Client: My target is a copper ion binding protein from Clostridiaceae, possibly a single domain of it: MKKMIVIEGMSCNHCTGRVERALSELDGVVVESVSVDKKNAVIKLEKEIDESVIRQTVDDAGYDVMEIREI

My starting binder is an antibody Fv: VH: QVQLVQSGAEVKKPGASVKVSCKASGYDFTSKDINWMRQAPGQGLEWMGWILPSSGDTTYADKFQGRVTFTLDTSISTAYMELSRLRSDDTAVYYCARPNPPPNGIYSPISIWGQGTLVTVSS VL: DVVMTQSPLSLPVTLGQPASISCRSSQSLVKHKGPTKLHWYLQKPGQSPQLLIYLVSNRASGVPDRFSGSGSGTDFTLKISRVEAEDVGVYYCMQSLGFTETFGQGTKLEIK

Folding the sequences together gives this model.
């Protein structure tokens, strides 16, 4: 199952690496992409994970989650 | 079996550089960050930074900024740490490490460590 | 950088007695309502460090239940209810908040 995470605040040089590292530390999450231009991250879930954990992870990295949707 | 295997001990003179390798096996090399730490004899652990194998993005601890470089060879699932302009106080065991999920955990703390590589800097 | 301060730095303990190690961070290890990014490692003599406790209080796989962690905000504690000979080594707290990571100075546990 894939999810798209719509993220605001990714405008700095290393934003994508920070988001990717944070999400990749979640068990069962494979980060497929993080894009400043598209303002999103795409992840593949290999196990069920509460969306609140995903939101908190991106927030802890310093960015705002606007939406999470299945794709 | 997830493993990190490091290159062997090195002896260097002040002013030289050293490059330590960390070969990963048992997992998708691009899926987890690689962290580098060091430990001087009789001293504590010191984090040096991390690299994302998927993108090559790095973060270096301030103390090492400008002297350390992390690189990758993804074709052989290997990460490298190069430290330049060596000083005697760079004598230490250097470790690579990665996160690994605990059973039933939702976070992957750093828990898989290489065996360490002793680098001795002496004149 | 977040500074992690451990005490004591040297901890001689009689076999079978409890031990307690403190770790203090220079800033909160929680950004919002998220998990507290504080972990404990044990480095036995001649070995690489091993994960002992993650996210304040969770024991890593294979870690005996005589080890426990607690704390919040900036103050954290590792406890060993009854010290055994195999517990000898150096204990480190480590923070993983944000983009950098730091270790405490280490606490050397010895049997007296």
């Amino acid at each position: 199952m894939k999810k798209m995470i719509v993220i605001e605040g990714m405008s700095c040089n290393h934003c994508t690496g920070r988001v990717e590292r944070a999400l990749s530390e979640l068990d069962g999450v494979v980060v497929e992409s993080v894009s400043v231009d598209k303002k999103n991250a795409v992840i593949k879930l290999e196990k069920e994970i509460d969306e609140s954990v995903i939101r908190q992870t991106v927030d802890d990295a310093g960015y705002d989650v606007m939406e999470i949707r299945e794709i | 079996q997830v493993q990190l295997v490091q290159s062997g001990a090195e002896v260097k003179k002040p002013g030289a550089s050293v490059k330590v390798s960390c070969k990963a096996s048992g997992y998708d090399f691009t899926s987890k960050d690689i962290n580098w730490m060091r430990q001087a004899p009789g001293q504590g652990l010191e984090w040096m930074g991390w690299i994302l194998p998927s993108s090559g993005d790095t973060t270096y601890a301030d103390k090492f900024q400008g002297r350390v470089t992390f690189t990758l060879d993804t074709s052989i699932s290997t990460a490298y740490m190069e430290l330049s302009r060596l000083r005697s106080d760079d004598t230490a065991v250097y470790y690579c490490a990665r996160p690994n999920p605990p059973p039933n955990g939702i976070y992957s703390p750093i828990s898989i460590w290489g065996q360490g590589t002793l680098v001795t800097v002496s004149s | 950088d977040v500074v992690m301060t451990q005490s004591p730095l040297s901890l001689p303990v009689t076999l079978g007695q409890p031990a307690s190690i403190s770790c203090r961070s220079s800033q909160s290890l929680v950004k919002h309502k998220g998990p507290t990014k504080l972990h404990w490692y044990l480095q036995k003599p001649g070995q690489s460090p091993q994960l002992l406790i993650y996210l304040v209080s969770n024991r890593a796989s294979g870690v005996p239940d005589r080890f426990s962690g607690s704390g919040s905000g900036t103050d954290f504690t590792l406890k060993i209810s009854r010290v055994e000979a195999e517990d000898v080594g150096v204990y480190y707290c480590m923070q993983s908040l944000g983009f950098t990571e730091t270790f405490g100075q280490g606490t050397k546990l010895e049997i007296k």

What does the site look like?

Consultant: It is largely helical and rich in charge. Target Arg21 lies against VH Trp50 and VH Leu52 and forms salt bridges with VH Asp33 and VL Glu101. CDR-H2 meets target Gly17 and Glu20, CDR-H3 runs along target Glu25 to Asp27, and CDR-L1 reaches target Asp60. Numbering is sequential along each chain. All the structures and binding outcomes we discuss are computed, not measured.

Client: Is the VH Ser108Arg variant expected to keep, gain or lose binding?

Consultant: It is predicted to lose binding. This CDR-H3 serine sits against target Glu25 and hydrogen-bonds to its backbone through both main chain and side chain. Arginine may be too long for that fit, but the variant has no reliable modelled complex to check.

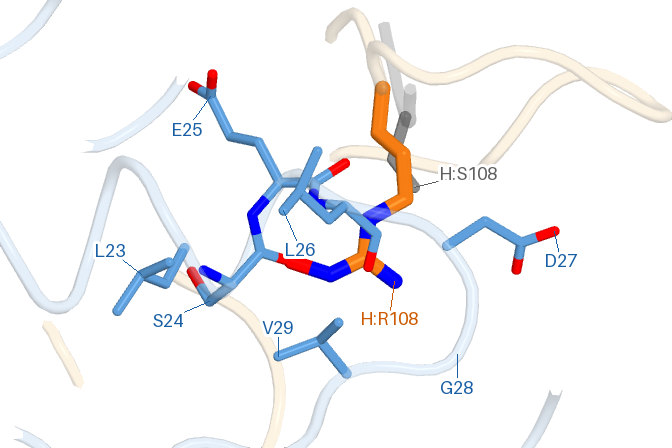
VH Ser108Arg, with the old side chain gray, the new one orange, and target residues Leu23 to Val29 blue. Dashes in these pictures mark polar contacts in a single prediction; the description keeps to bonds found in a majority of the models.

Client: What happens to binding if we go with VH Ser108Thr?

Consultant: It is roughly unchanged in the prediction, so the starting design remains the baseline. Threonine keeps the same hydrogen bonds and packing with target Glu25, probably because it is also small and carries a hydroxyl.

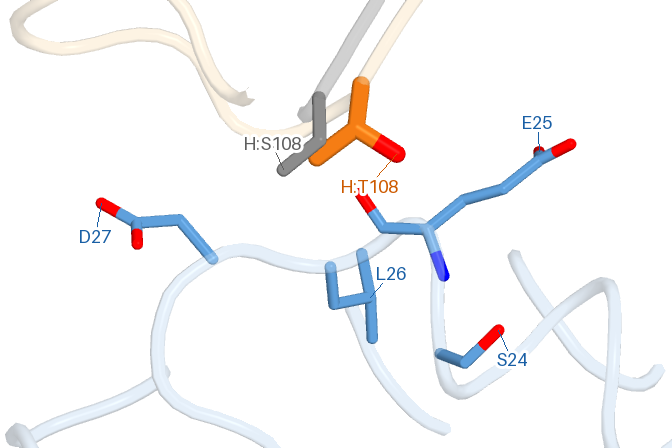
VH Ser108Thr beside target Ser24, Glu25, Leu26 and Asp27.

Client: In short, what is the expected effect of VH Gly105Lys?

Consultant: It is expected to diminish binding. This CDR-H3 glycine only grazes target Asp27, and the lysine variant cannot be placed on the target with confidence, so the contacts do not explain the loss.

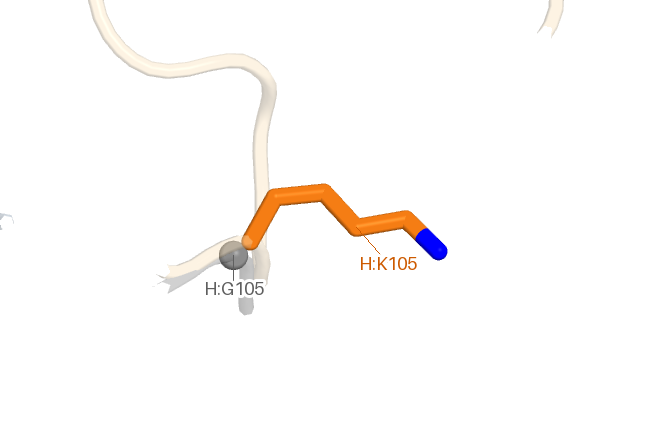
VH Gly105Lys, with no target residue near enough to be drawn.

Client: Would VL Gly34Arg be a step backward for this binder?

Consultant: Yes, predicted binding worsens. The glycine, in CDR-L1, makes only slight contact with target Gln56 and Asp60. An arginine could in principle pair with that aspartate, but no dependable binding mode emerges. The loop may lack room for it.

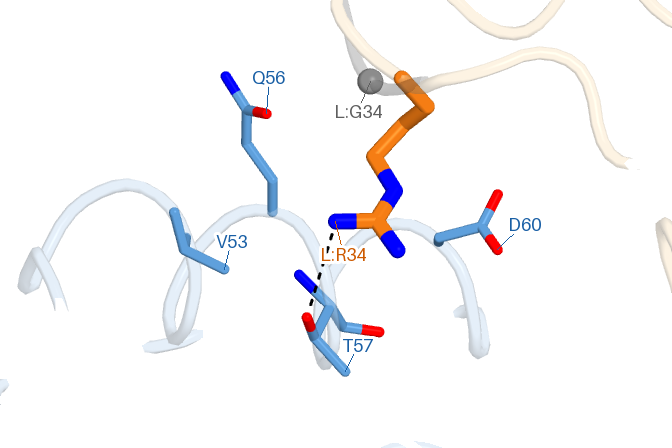
VL Gly34Arg near target Val53, Gln56, Thr57 and Asp60.

Client: In which direction does VL Glu101Tyr push binding?

Consultant: Downward, as modelled. This CDR-L3 glutamate forms a salt bridge with target Arg21, which a neutral tyrosine cannot do. The new contacts are uncertain, but the missing charge is a plausible cause.

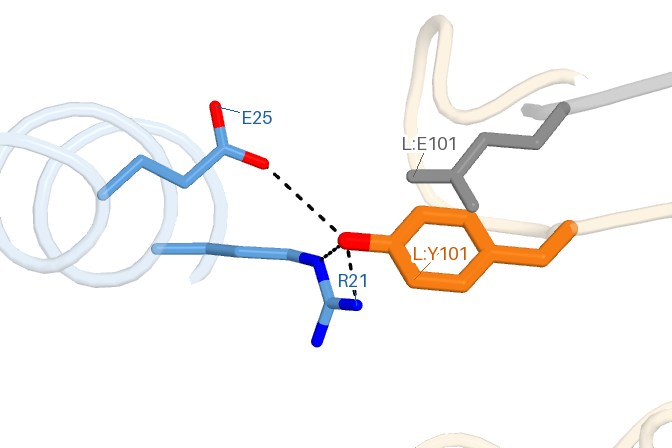
VL Glu101Tyr with target Arg21 and Glu25.

Client: Is the VH Leu52Trp variant worse at binding than the baseline?

Consultant: Yes, it is predicted to be worse. The leucine nestles against target Gly17, Glu20 and Arg21 on the helix face. The much larger indole may push CDR-H2 away, though there is no trustworthy structure to confirm that.

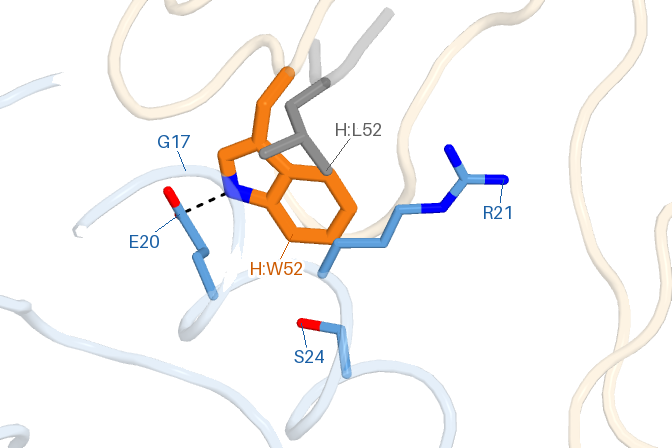
VH Leu52Trp facing target Gly17, Glu20, Arg21 and Ser24.

Client: Should I expect VH Ile106His to keep, gain or lose binding?

Consultant: Expect it to lose binding. The isoleucine rests on target Val53, while its backbone hydrogen-bonds to that of target Asp27. The variant's placement is unresolved, but a polar ring may be a poor partner for valine.

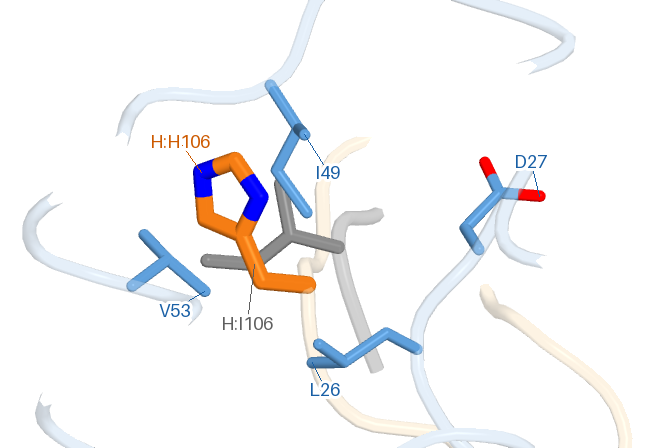
VH Ile106His among target Leu26, Asp27, Ile49 and Val53.

Client: What happens if we go with VH Ser108Phe?

Consultant: Predicted binding gets weaker, and the complex is poorly defined. Phenylalanine lacks the hydroxyl that serine offers the backbone of target Glu25. Together with arginine and threonine, this suggests that the position needs a small hydrogen-bonding side chain.

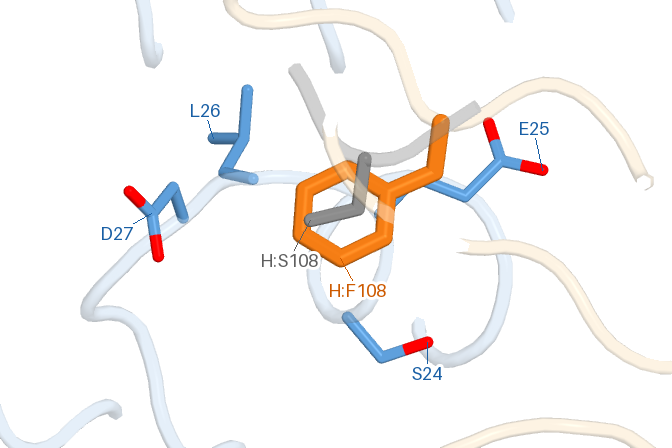
VH Ser108Phe alongside target Ser24 to Asp27.

Client: For my report, what is the expected effect of VH Ile106Asn?

Consultant: It is expected to reduce binding, with no convincing fit to inspect. Asparagine is near isoleucine in size but polar. As with histidine, I infer that the cost lies in giving up hydrophobic contact around target Val53.

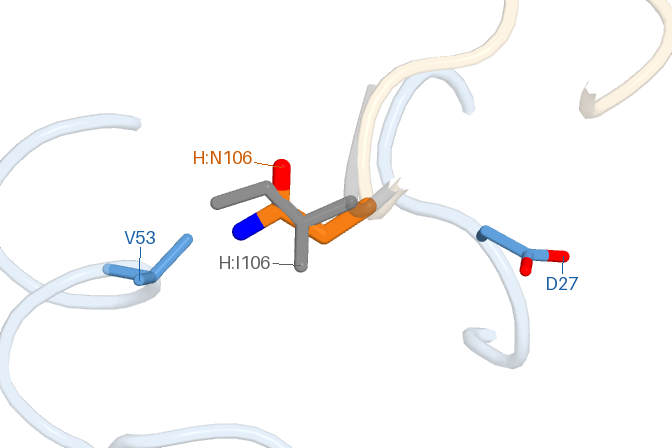
VH Ile106Asn with target Asp27 and Val53.

Client: Would VL Lys33Tyr be a step backward?

Consultant: No, it is a predicted step forward and becomes the baseline. The lysine merely brushes target Gln56. Tyrosine lies against target Gln56 and Asp59, and its backbone hydrogen-bonds to target Asp60. The broad ring may seat CDR-L1 on this helix better than a flexible lysine does.

Elsewhere, the VL Gly34 backbone gains a hydrogen bond to target Asp60, VH Ser55 gains one to target Glu20, and VL Lys37 forms a salt bridge with target Glu25. VH Asp33 no longer sits close to that glutamate's like charge. Some packing is lost, between VH Asp33 and target Arg21 and between VH Ser108 and target Glu25.

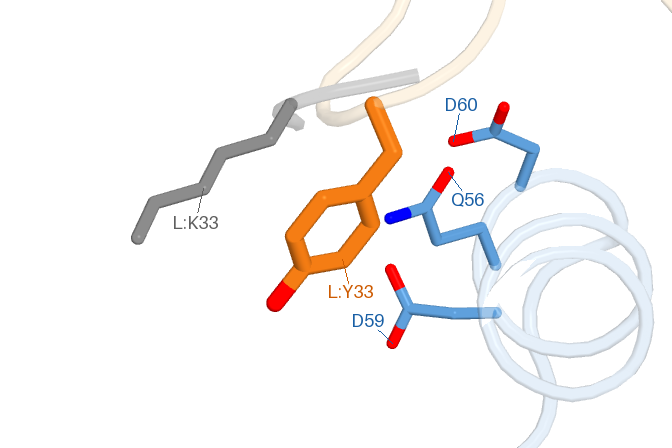
VL Lys33Tyr beside target Gln56, Asp59 and Asp60.

Client: In which direction does VH Ser54Arg push binding?

Consultant: Upward, by prediction, so it joins VL Lys33Tyr in the baseline. Serine hydrogen-bonds to target Glu20. Arginine makes a salt bridge there, lies along both Glu20 and target Glu32, and hydrogen-bonds to the latter's backbone. Its length and positive charge appear to suit this acidic patch. VH Asp57 also gains a hydrogen bond to the backbone of target Gly17.

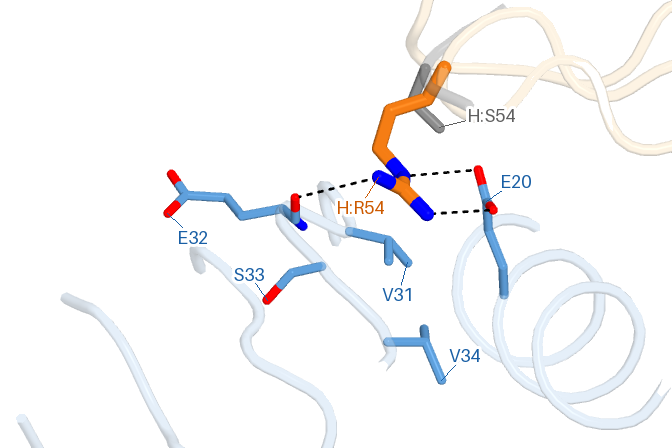
VH Ser54Arg with target Glu20 and Val31 to Val34.

Client: Is VH Arg54His worse than that baseline?

Consultant: Yes, its modelled binding is worse. Histidine keeps the packing and hydrogen bond at target Glu32 but loses target Glu20, and VH Asp57 loses its contacts with target Gly17. Shorter and mostly neutral, histidine seems unable to span the patch.

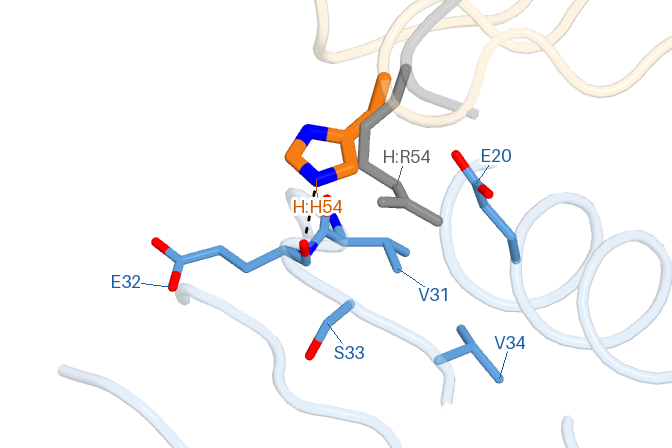
VH Arg54His with target Glu20 and Val31 to Val34.

Client: Is VH Ser55His likely to keep, gain or lose binding?

Consultant: The prediction is a loss. Histidine hydrogen-bonds to target Glu20 as serine does, but neighbouring VH Arg54 loses its salt bridge to that residue, perhaps through crowding. A new hydrogen bond from the VL His32 backbone to target Asp60 apparently does not compensate.

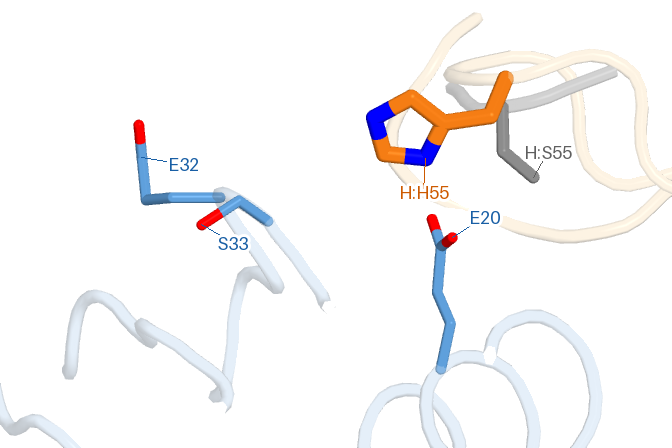
VH Ser55His near target Glu20, Glu32 and Ser33.

Client: What happens to binding with VL Gly98Ser?

Consultant: Nothing really; computed binding is about the same, and the baseline keeps glycine. Either residue at this CDR-L3 position only skims target Arg21, so the hydroxyl seems to add little.

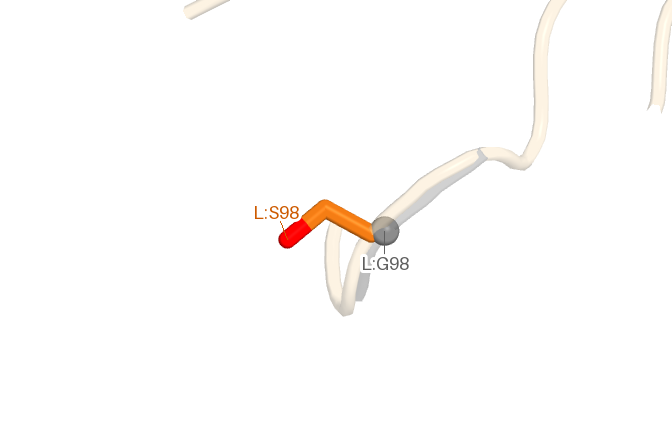
VL Gly98Ser, with no target residue close enough to show.

Client: Briefly, what effect should I expect from VL Gly34Tyr?

Consultant: Expect diminished binding. Tyrosine keeps the backbone hydrogen bond to target Asp60 and adds packing against target Thr57 and Asp60. However, hydrogen bonds disappear between VL His32 and target Asp59, and between VH Asp57 and the backbone of target Gly17. Since arginine also fares worse here, glycine may permit a loop shape that large residues disturb.

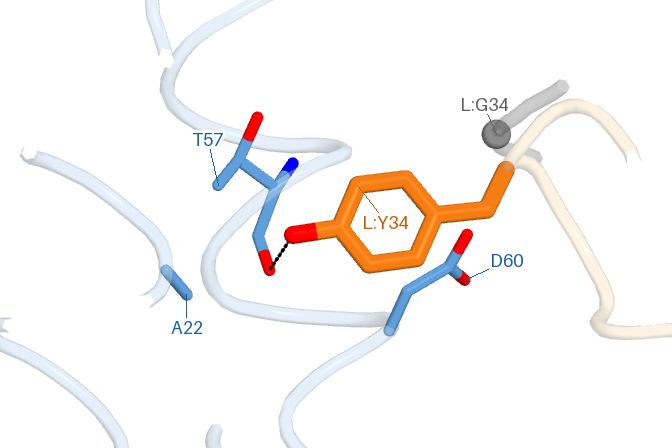
VL Gly34Tyr near target Ala22, Thr57 and Asp60.

Client: Would VL Glu101Tyr be a step backward on the current baseline?

Consultant: Yes, predicted binding is far worse. Tyrosine hydrogen-bonds to target Arg21 and Glu25 and removes a negative charge near the latter, but gives up the salt bridge to Arg21. VH Arg54 also loses its salt bridge to target Glu20 and its hydrogen bond to target Glu32, and VH Asp57 loses its bond to target Gly17. The charge pair may therefore help position the whole Fv.

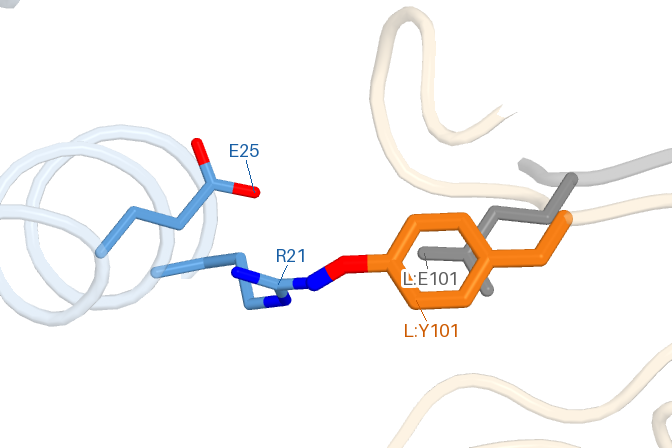
VL Glu101Tyr beside target Arg21 and Glu25.

Client: Which way does VH Gly105Thr push binding?

Consultant: Upward in the prediction, and it is carried forward. Like glycine, threonine hardly reaches target Asp27, so its own contacts do not explain the gain. Elsewhere, VH Ile106 now meets target Leu26, VL Lys37 rests against target Glu25, and the VL His32 backbone hydrogen-bonds to target Asp60. A compact, branched residue may steady CDR-H3 in a way that lysine does not.

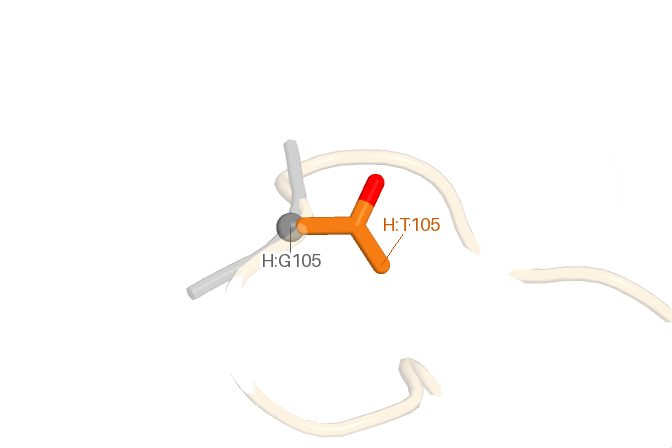
VH Gly105Thr, with no target residue within drawing range.

Client: Which design is best overall?

Consultant: The one combining VL Lys33Tyr, VH Ser54Arg and VH Gly105Thr: VH: QVQLVQSGAEVKKPGASVKVSCKASGYDFTSKDINWMRQAPGQGLEWMGWILPRSGDTTYADKFQGRVTFTLDTSISTAYMELSRLRSDDTAVYYCARPNPPPNTIYSPISIWGQGTLVTVSS VL: DVVMTQSPLSLPVTLGQPASISCRSSQSLVKHYGPTKLHWYLQKPGQSPQLLIYLVSNRASGVPDRFSGSGSGTDFTLKISRVEAEDVGVYYCMQSLGFTETFGQGTKLEIK

It is predicted to bind far better than the start, with moderate confidence in the modelled interface.

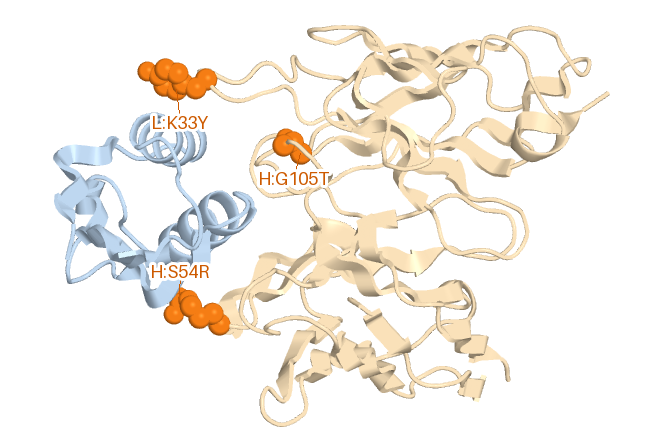
The whole final complex, with the target pale blue, the binder pale orange, and side chains that differ from the start as orange spheres.

Client: What does this target want from a binder?

Consultant: The predictions favor surrounding target Arg21 with acidic partners, VL Glu101 and VH Asp33, alongside packing from VH Trp50 and a medium-sized aliphatic residue, VH Leu52. For target Glu20 and Glu32, they favor the long, positive VH Arg54 next to the small VH Ser55.

Along target Glu25 to Asp27, they favor backbone pairing with CDR-H3, with threonine at VH 105, serine or threonine at VH 108, and a salt bridge from VL Lys37. Hydrophobic isoleucine suits VH 106, which in the final design lies against target Leu26, Asp27 and Ile49. The target helix bearing Gln56 to Asp60 is best matched by the aromatic VL Tyr33 followed by VL Gly34.

They argue against bulky replacements at VH 52, VH 55, VH 108 and VL 34, polar residues at VH 106, lysine at VH 105, and trading the salt bridges at VH 54 or VL 101 for hydrogen bonds alone.